# Fitting a minibinder to a bacterial methylesterase

The target is a bacterial protein-glutamate methylesterase, possibly one domain of it: MEKQNIVVLGISTGGPKTLREFFNGFPLLDASIVLVQHMMKCANKSLCTTLNSVTKMEIKIACHGETMQPGVVYFAPSEVHLELRNNKIIQLVNGPKVCYVRPAVDVTMKSVRKTNEDNITGVIMTGMGKDGAEGISHIKSIGGVTYAQDENSSVIWGMPKAAIYTGNVDFVLTPIGIRNKLISQLGRLSD

The starting design is a 65-residue minibinder: MPRREDIEERIRELPQLATSLEHIIYIFERARKARGDRRRYRRLLREARTNLARFRRQFRKFLRQ

In silico complex, binder last:
Amino acid sequence: MEKQNIVVLGISTGGPKTLREFFNGFPLLDASIVLVQHMMKCANKSLCTTLNSVTKMEIKIACHGETMQPGVVYFAPSEVHLELRNNKIIQLVNGPKVCYVRPAVDVTMKSVRKTNEDNITGVIMTGMGKDGAEGISHIKSIGGVTYAQDENSSVIWGMPKAAIYTGNVDFVLTPIGIRNKLISQLGRLSD
Amino acid sequence: MPRREDIEERIRELPQLATSLEHIIYIFERARKARGDRRRYRRLLREARTNLARFRRQFRKFLRQ
Repeated sequence: MEKQNIVVLGISTGGPKTLREFFNGFPLLDASIVLVQHMMKCANKSLCTTLNSVTKMEIKIACHGETMQPGVVYFAPSEVHLELRNNKIIQLVNGPKVCYVRPAVDVTMKSVRKTNEDNITGVIMTGMGKDGAEGISHIKSIGGVTYAQDENSSVIWGMPKAAIYTGNVDFVLTPIGIRNKLISQLGRLSD
Repeated sequence: MPRREDIEERIRELPQLATSLEHIIYIFERARKARGDRRRYRRLLREARTNLARFRRQFRKFLRQ
């Protein structure tokens, strides 16, 4: 199986504005991104439409059973959890709330498995609570690279703080700084 | 009847409500700025109103608990 570049991005309070900035002018990255934004289902499609209008990446609501493709952002739909099977097949699963939310960043991140071929990245940005902290620790334990948003740029420095305090975050940066590192580290799909 | 644990769960839903409302407010603001472009204005306003109506239904359920 070919090498995959996989990014799991967790975000909550202050996320819509932060994501608009993060994705504004974002190139066609050579990676699949799973975006876990804590929000009510009512706004899922509208946020995806807004974000899709500012980036070259395709941003879509994740469908159960689909295989991830590079250059695509998979928005985790509200009211279910999103897991990855074999690091590439999206599985929408019912289950109890985790960290009081569904989807939970922790569920998605913990579903990612260590492989010799895959390049794994975990990102936690602004939000209240601690969702993603256990997930970041897992991503690090399987050899992934981990990022958290810095305090000064965060609307609510809760989730990034919890991730940082695990000791498992490699880089603490602004959203634009994280974007720039992802581009340099993972590369672009040409044309 | 809410119990102590049920109240904790409802309070933890507030960030999801806030995040959703934040985005809806942004779409209304985009519609306001697009008043000179009749097609774009109507599209954005319809989007904002649809999302707000759905938000109101979910928020009413939250309040009735």

The site combines a helical patch on the target (Pro16, Arg20, Cys42, Ser46, Leu47, Thr49, Thr50) with loops carrying His38, Met39, Met40, Lys97, Tyr100 and Met128. The binder's first helix runs across both regions, while its second lies against target Met40, Cys42 and Ser46.

All structures and binding effects here are model predictions, and experiments might show something different. Each mutant is built on and compared with the template, the best design so far.

## The center of the site

Glu22Val with Phe55Arg comes out far behind in the prediction. In the template, Glu22 rests on target Pro16 and hydrogen-bonds to the Lys17 backbone, while Phe55 covers target Met40 and Cys42. The mutant has no reliable placement. A charge on that hydrophobic patch is a plausible cause, though the mutations are not separated.

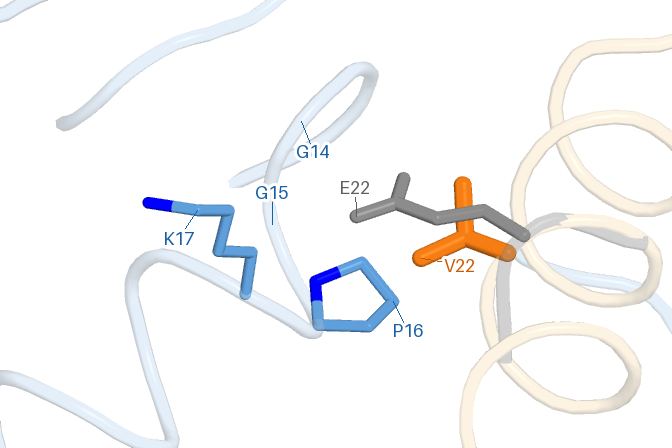
Glu22Val overlaid on the template's pose near target Pro16 and Lys17, with the old side chain gray, the new one orange and target residues blue. The close-ups each come from a single predicted structure, whose polar contacts are dashed; the text goes by what most predictions agree on, which may be fewer bonds.

Ile27Val plus Asn51His falls behind. Val27 still only grazes the target, while His51 reaches further than asparagine did, to target Ser46 and the Cys42 backbone. Binder Glu22 loses its contacts and Glu47 stops packing on Ser46, so the ring may fit at its neighbors' expense.

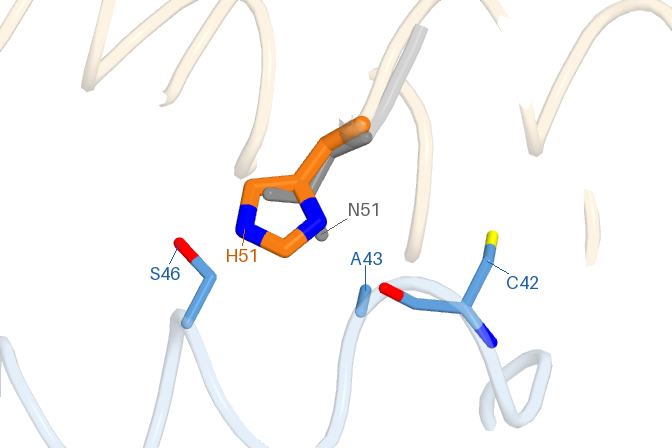
Asn51His beside target Cys42, Ala43 and Ser46.

The prediction puts Thr19Glu with Asn51Trp far behind. Thr19 had nestled against target Pro16 and Met39, and Asn51 had only brushed the surface. No dependable pose emerges; a partly buried charge at 19 or excess bulk at 51 could each be responsible.

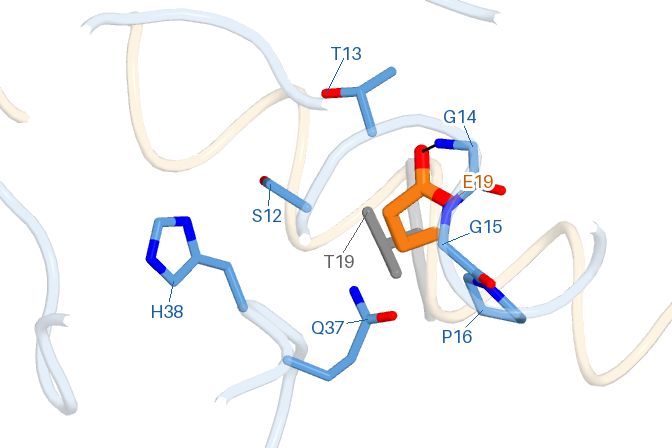
Thr19Glu near target Gly14, Pro16 and Gln37.

Gln16Ile together with Asn51Asp comes out ahead, and both enter the template. Ile16 keeps glutamine's contacts with target His38 and Met39 but offers a nonpolar surface. Asp51 turns a glancing touch into a hydrogen bond with target Ser46. Either could outweigh the losses: binder Glu22's hold on target Pro16 and Lys17, and Glu47's bond to Ser46.

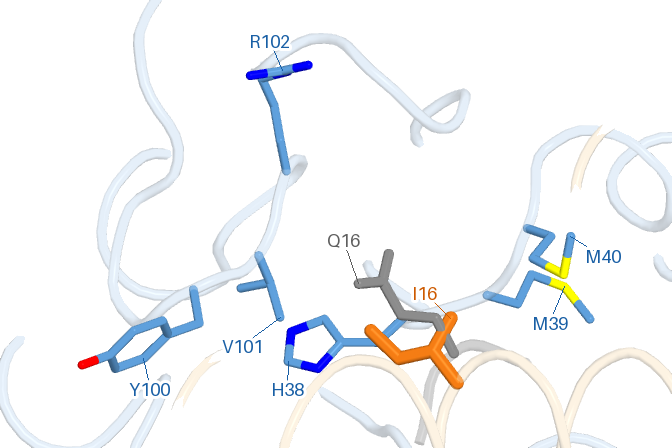
Gln16Ile beside target His38, Met39 and Met40.

## The helical patch and Met40

Tyr26Trp with Ile27Leu comes out level, so the template stays. The larger ring keeps target Arg20 and adds Thr50, while Leu27 remains peripheral. Binder His23 and Arg30 lose their hold on Thr50, and His23 its bond to the Ser46 backbone, which looks like an even trade.

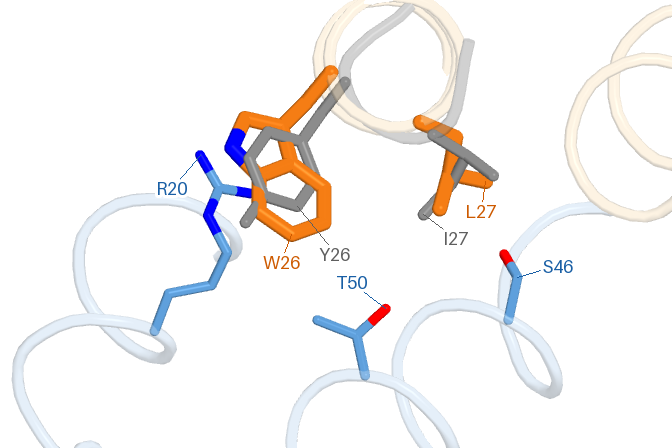
Tyr26Trp and Ile27Leu near target Arg20, Ser46 and Thr50.

Asp51Arg and Phe55Tyr land far behind in the prediction. Arg51 swaps the hydrogen bond to target Ser46 for one to the Cys42 backbone. Tyr55 keeps target Met40 but leaves Cys42. Although binder Glu47 regains its Ser46 bond, the longer, more polar pair seems a poor fit.

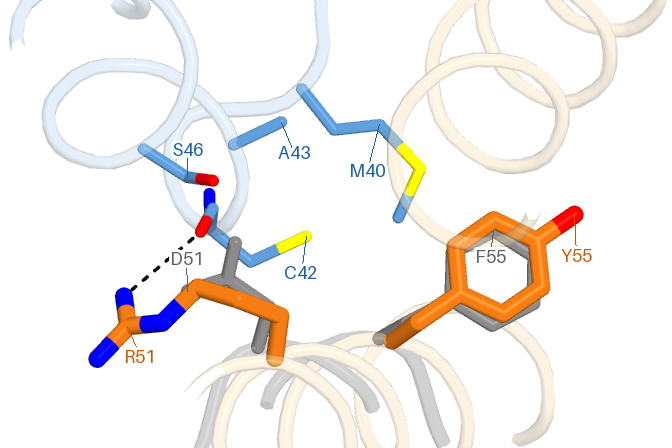
Asp51Arg and Phe55Tyr facing target Met40, Cys42 and Ser46.

Tyr26Trp paired with Gln58Trp also trails by a wide margin. Trp26 again reaches target Thr50, and Trp58 lies on target Met40 as glutamine did. Binder Glu8 leaves target Tyr100, and His23 and Arg30 each lose a hydrogen bond. Since Trp26 was tolerated earlier, suspicion falls on bulk at 58.

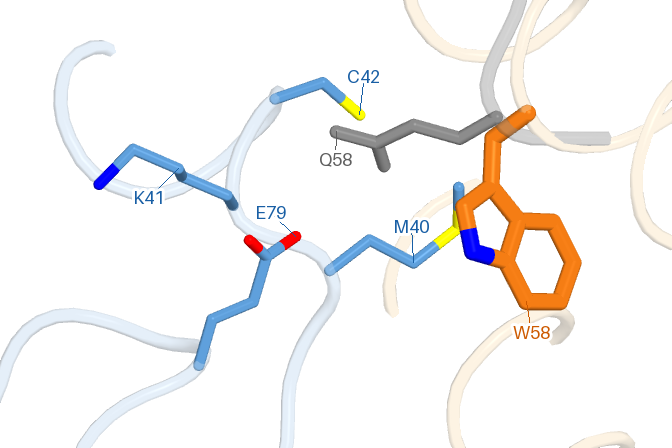
Gln58Trp near target Met40, Cys42 and Glu79.

Pro15Ala, Tyr26Trp and Arg54Glu together come out ahead and are carried forward. Ala15 gives up proline's contact with target Met128, but binder Ile11 takes it over and Ile16 extends to target Met40. Trp26 stays on target Arg20 and Glu54 on Cys42, while Phe55 leaves Cys42 and the same His23 and Arg30 bonds go. Removing a proline may relax the helix, but the credit cannot be divided.

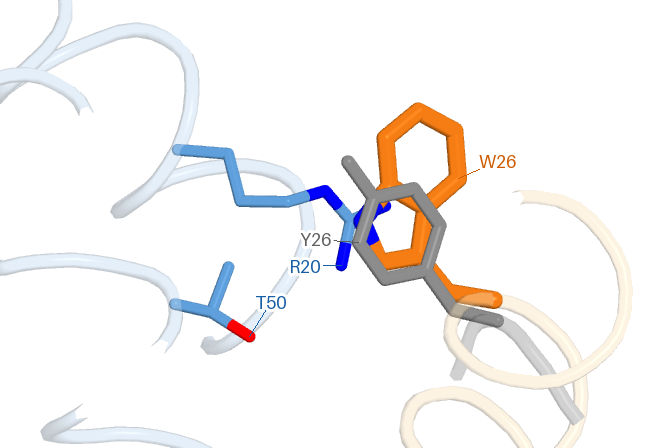
Tyr26Trp near target Arg20 and Thr50.

Glu9Asp, Arg38Gly and Glu47Met leave the prediction about even, and none is kept. Asp9 holds the salt bridge to target Lys97 but no longer reaches Tyr100, and position 38 has no lasting contact either way. Met47 spreads from target Ser46 onto Thr49, perhaps offsetting that loss.

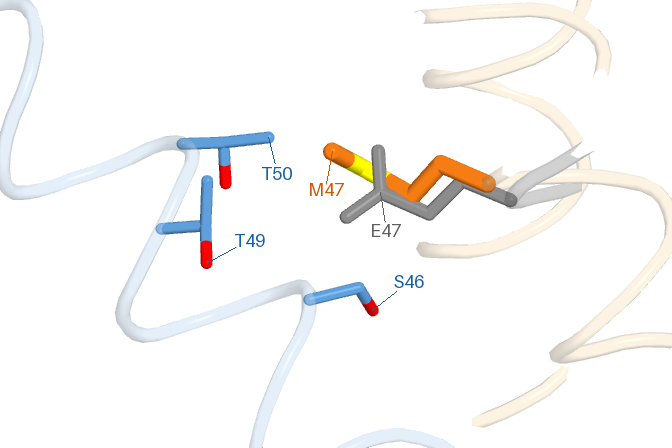
Glu47Met beside target Ser46, Thr49 and Thr50.

Glu22Arg with Glu47Met moves ahead and becomes the template. Met47 again covers target Ser46 and Thr49, where a flexible nonpolar chain can meet threonine's methyl group, and binder Ala15 settles on target Met128. Yet Arg22 abandons the salt bridge Glu22 had formed with target Arg20, finding no steady partner, and binder His23 loses some packing. The contacts do not fully explain the gain.

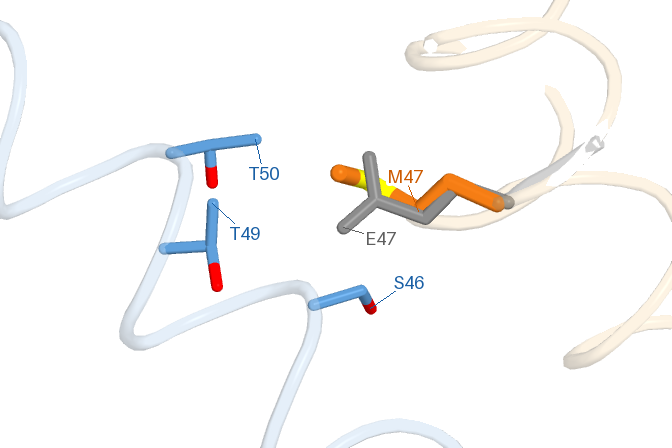
Glu47Met near target Ser46 and Thr49.

## Around Tyr100 and Met128

Glu8Arg, Glu9Asp and Arg12Phe come out far behind. All three original side chains lean on target Tyr100, with Glu9 also pairing with Lys97 and Arg12 touching Met128. Changing them together leaves the binder without a trustworthy pose.

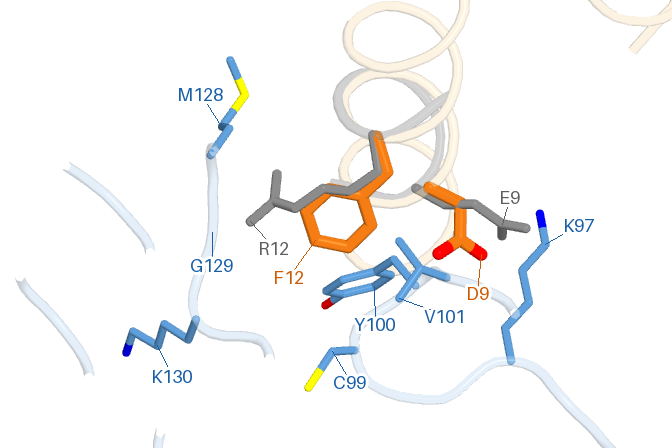
Arg12Phe and Glu9Asp overlaid on the template's pose near target Lys97, Tyr100 and Met128.

Arg12Phe with Ile25Arg is behind in the prediction. Phe12 retains target Tyr100 and Met128 and adds Gly129, while position 25 stays off the interface. The contacts show no clear cause; this spot may prefer a polar side chain, or Arg25 may affect the binder itself.

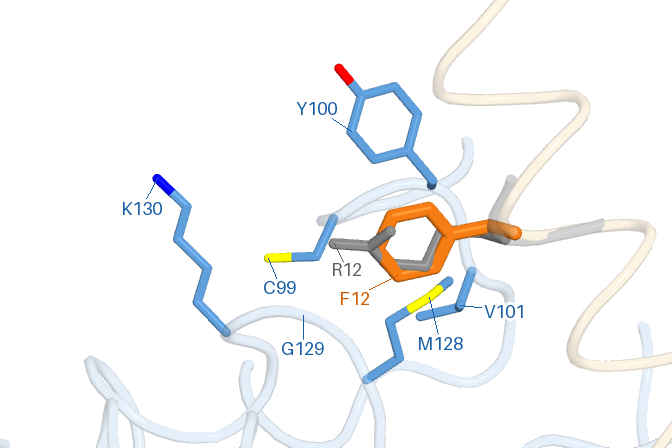
Arg12Phe among target Tyr100, Met128 and Gly129.

Arg12His plus Ile27Leu makes little difference and is not adopted. Histidine meets target Tyr100 and Met128 as arginine did, and Leu27 only skims Ser46 and Thr50. A polar ring therefore seems acceptable at 12.

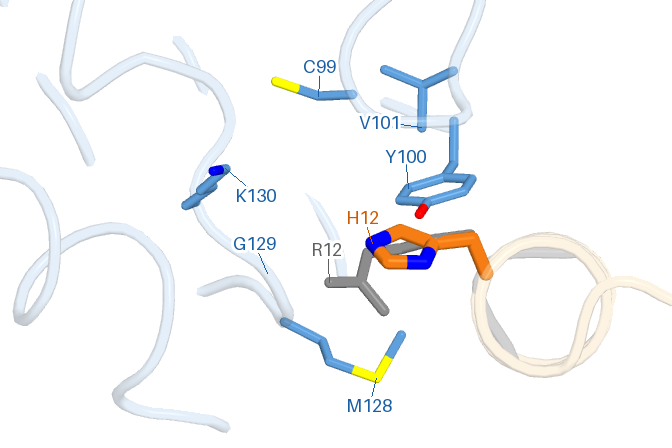
Arg12His beside target Tyr100 and Met128.

With Glu8Arg and Arg12Phe, the design drops far behind. The binder is modelled in a different position: both residues leave target Tyr100, Phe12 landing on Pro16, Ser46 and Leu47, and Arg8 just brushing Ser46 and Thr50. Phenylalanine may be drawn to that competing hydrophobic surface.

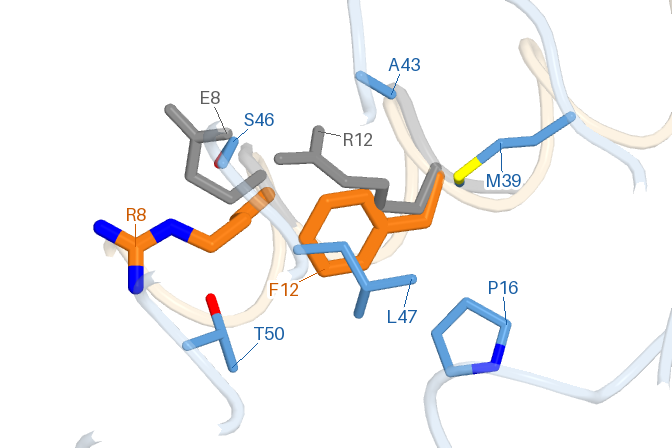
Arg12Phe and Glu8Arg, with the template overlaid on the new pose, near target Pro16, Ser46 and Leu47.

## The first helix and its edges

Asp6Gln with Ile27Leu comes out level. Neither residue at 6 holds the target, and leucine only adds a faint touch of target Thr50 to that of Ser46. The template stands.

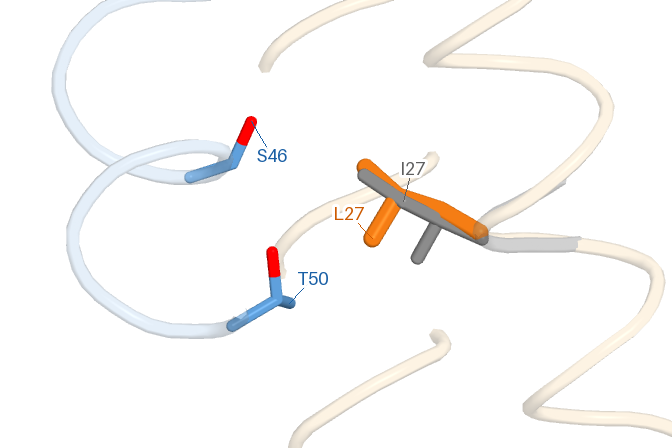
Ile27Leu near target Ser46 and Thr50.

Glu8Arg and Arg30Glu also finish about even and are left out. Arg8 lies on target Tyr100 as glutamate did, and position 30 has no steady contact before or after. This tolerance points toward Phe12, alone or in combination, as the trouble in the earlier Arg8 mutants.

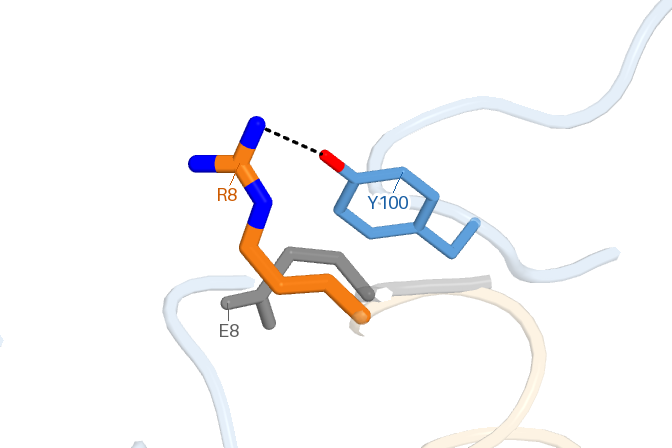
Glu8Arg against target Tyr100.

Glu5Lys with His23Asp falls far behind in the prediction, with no convincing pose. Glu5 had hardly reached target Tyr100, whereas His23 sat against target Pro16 and Leu47 and hydrogen-bonded to Ser46 and the Leu47 backbone. Replacing that ring with a short carboxylate is the likelier cause.

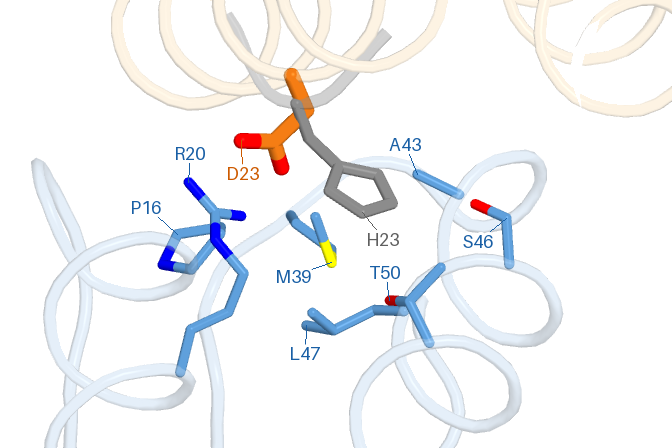
His23Asp overlaid on the template's pose near target Pro16, Ser46 and Leu47.

Glu9Asp plus Glu13Gln comes out level, leaving the template unchanged. Asp9 keeps both target Lys97 and Tyr100. Gln13 trades its Lys97 salt bridge for a hydrogen bond to the Tyr100 backbone, so one acidic partner for the lysine may suffice.

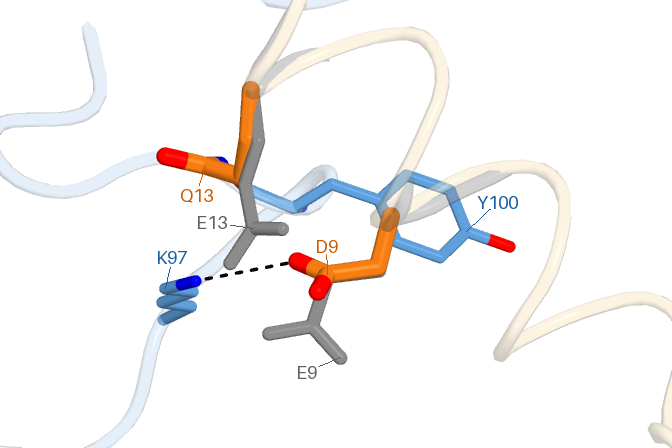
Glu9Asp and Glu13Gln beside target Lys97 and Tyr100.

## What this target wants

The best design carries Pro15Ala, Gln16Ile, Glu22Arg, Tyr26Trp, Glu47Met, Asn51Asp and Arg54Glu. It comes out far ahead of the start in the prediction, with a confidently modelled interface: MPRREDIEERIRELAILATSLRHIIWIFERARKARGDRRRYRRLLRMARTDLAEFRRQFRKFLRQ

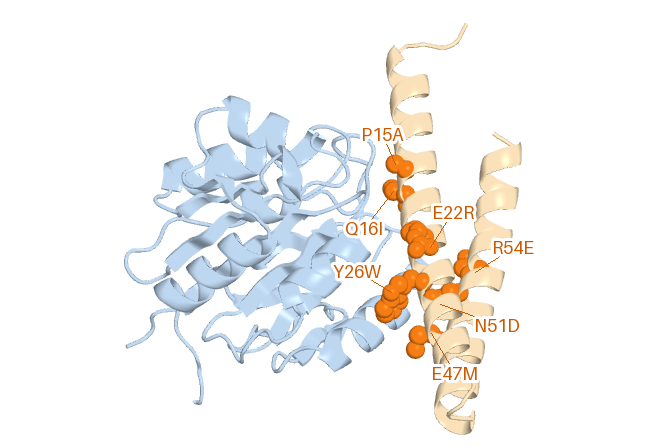
The final complex, with the target pale blue, the binder pale orange and side chains that differ from the start as orange spheres.

Most mutations came in groups, so individual preferences are inferences. Around target Met40, the predictions favor nonpolar cover from binder Ile16, Leu17 and Phe55, with Ser20 bonding to the backbone. On the helical patch, they favor a small Thr19 and a hydrogen-bonding His23 by target Pro16, a broad Trp26 on Arg20, a flexible Met47 on Thr49 and a short acceptor, Asp51, for Ser46. At the loops, they favor an acid at binder position 9 for target Lys97, and arginine or histidine at 12 against Tyr100 and Met128.

Binder positions 6, 8, 27 and 30 look forgiving. The changes to avoid, judging by the mutants that fall behind, are phenylalanine at 12, acids at 19 or 23, large side chains at 51, tryptophan at 58, and arginine or tyrosine at 55.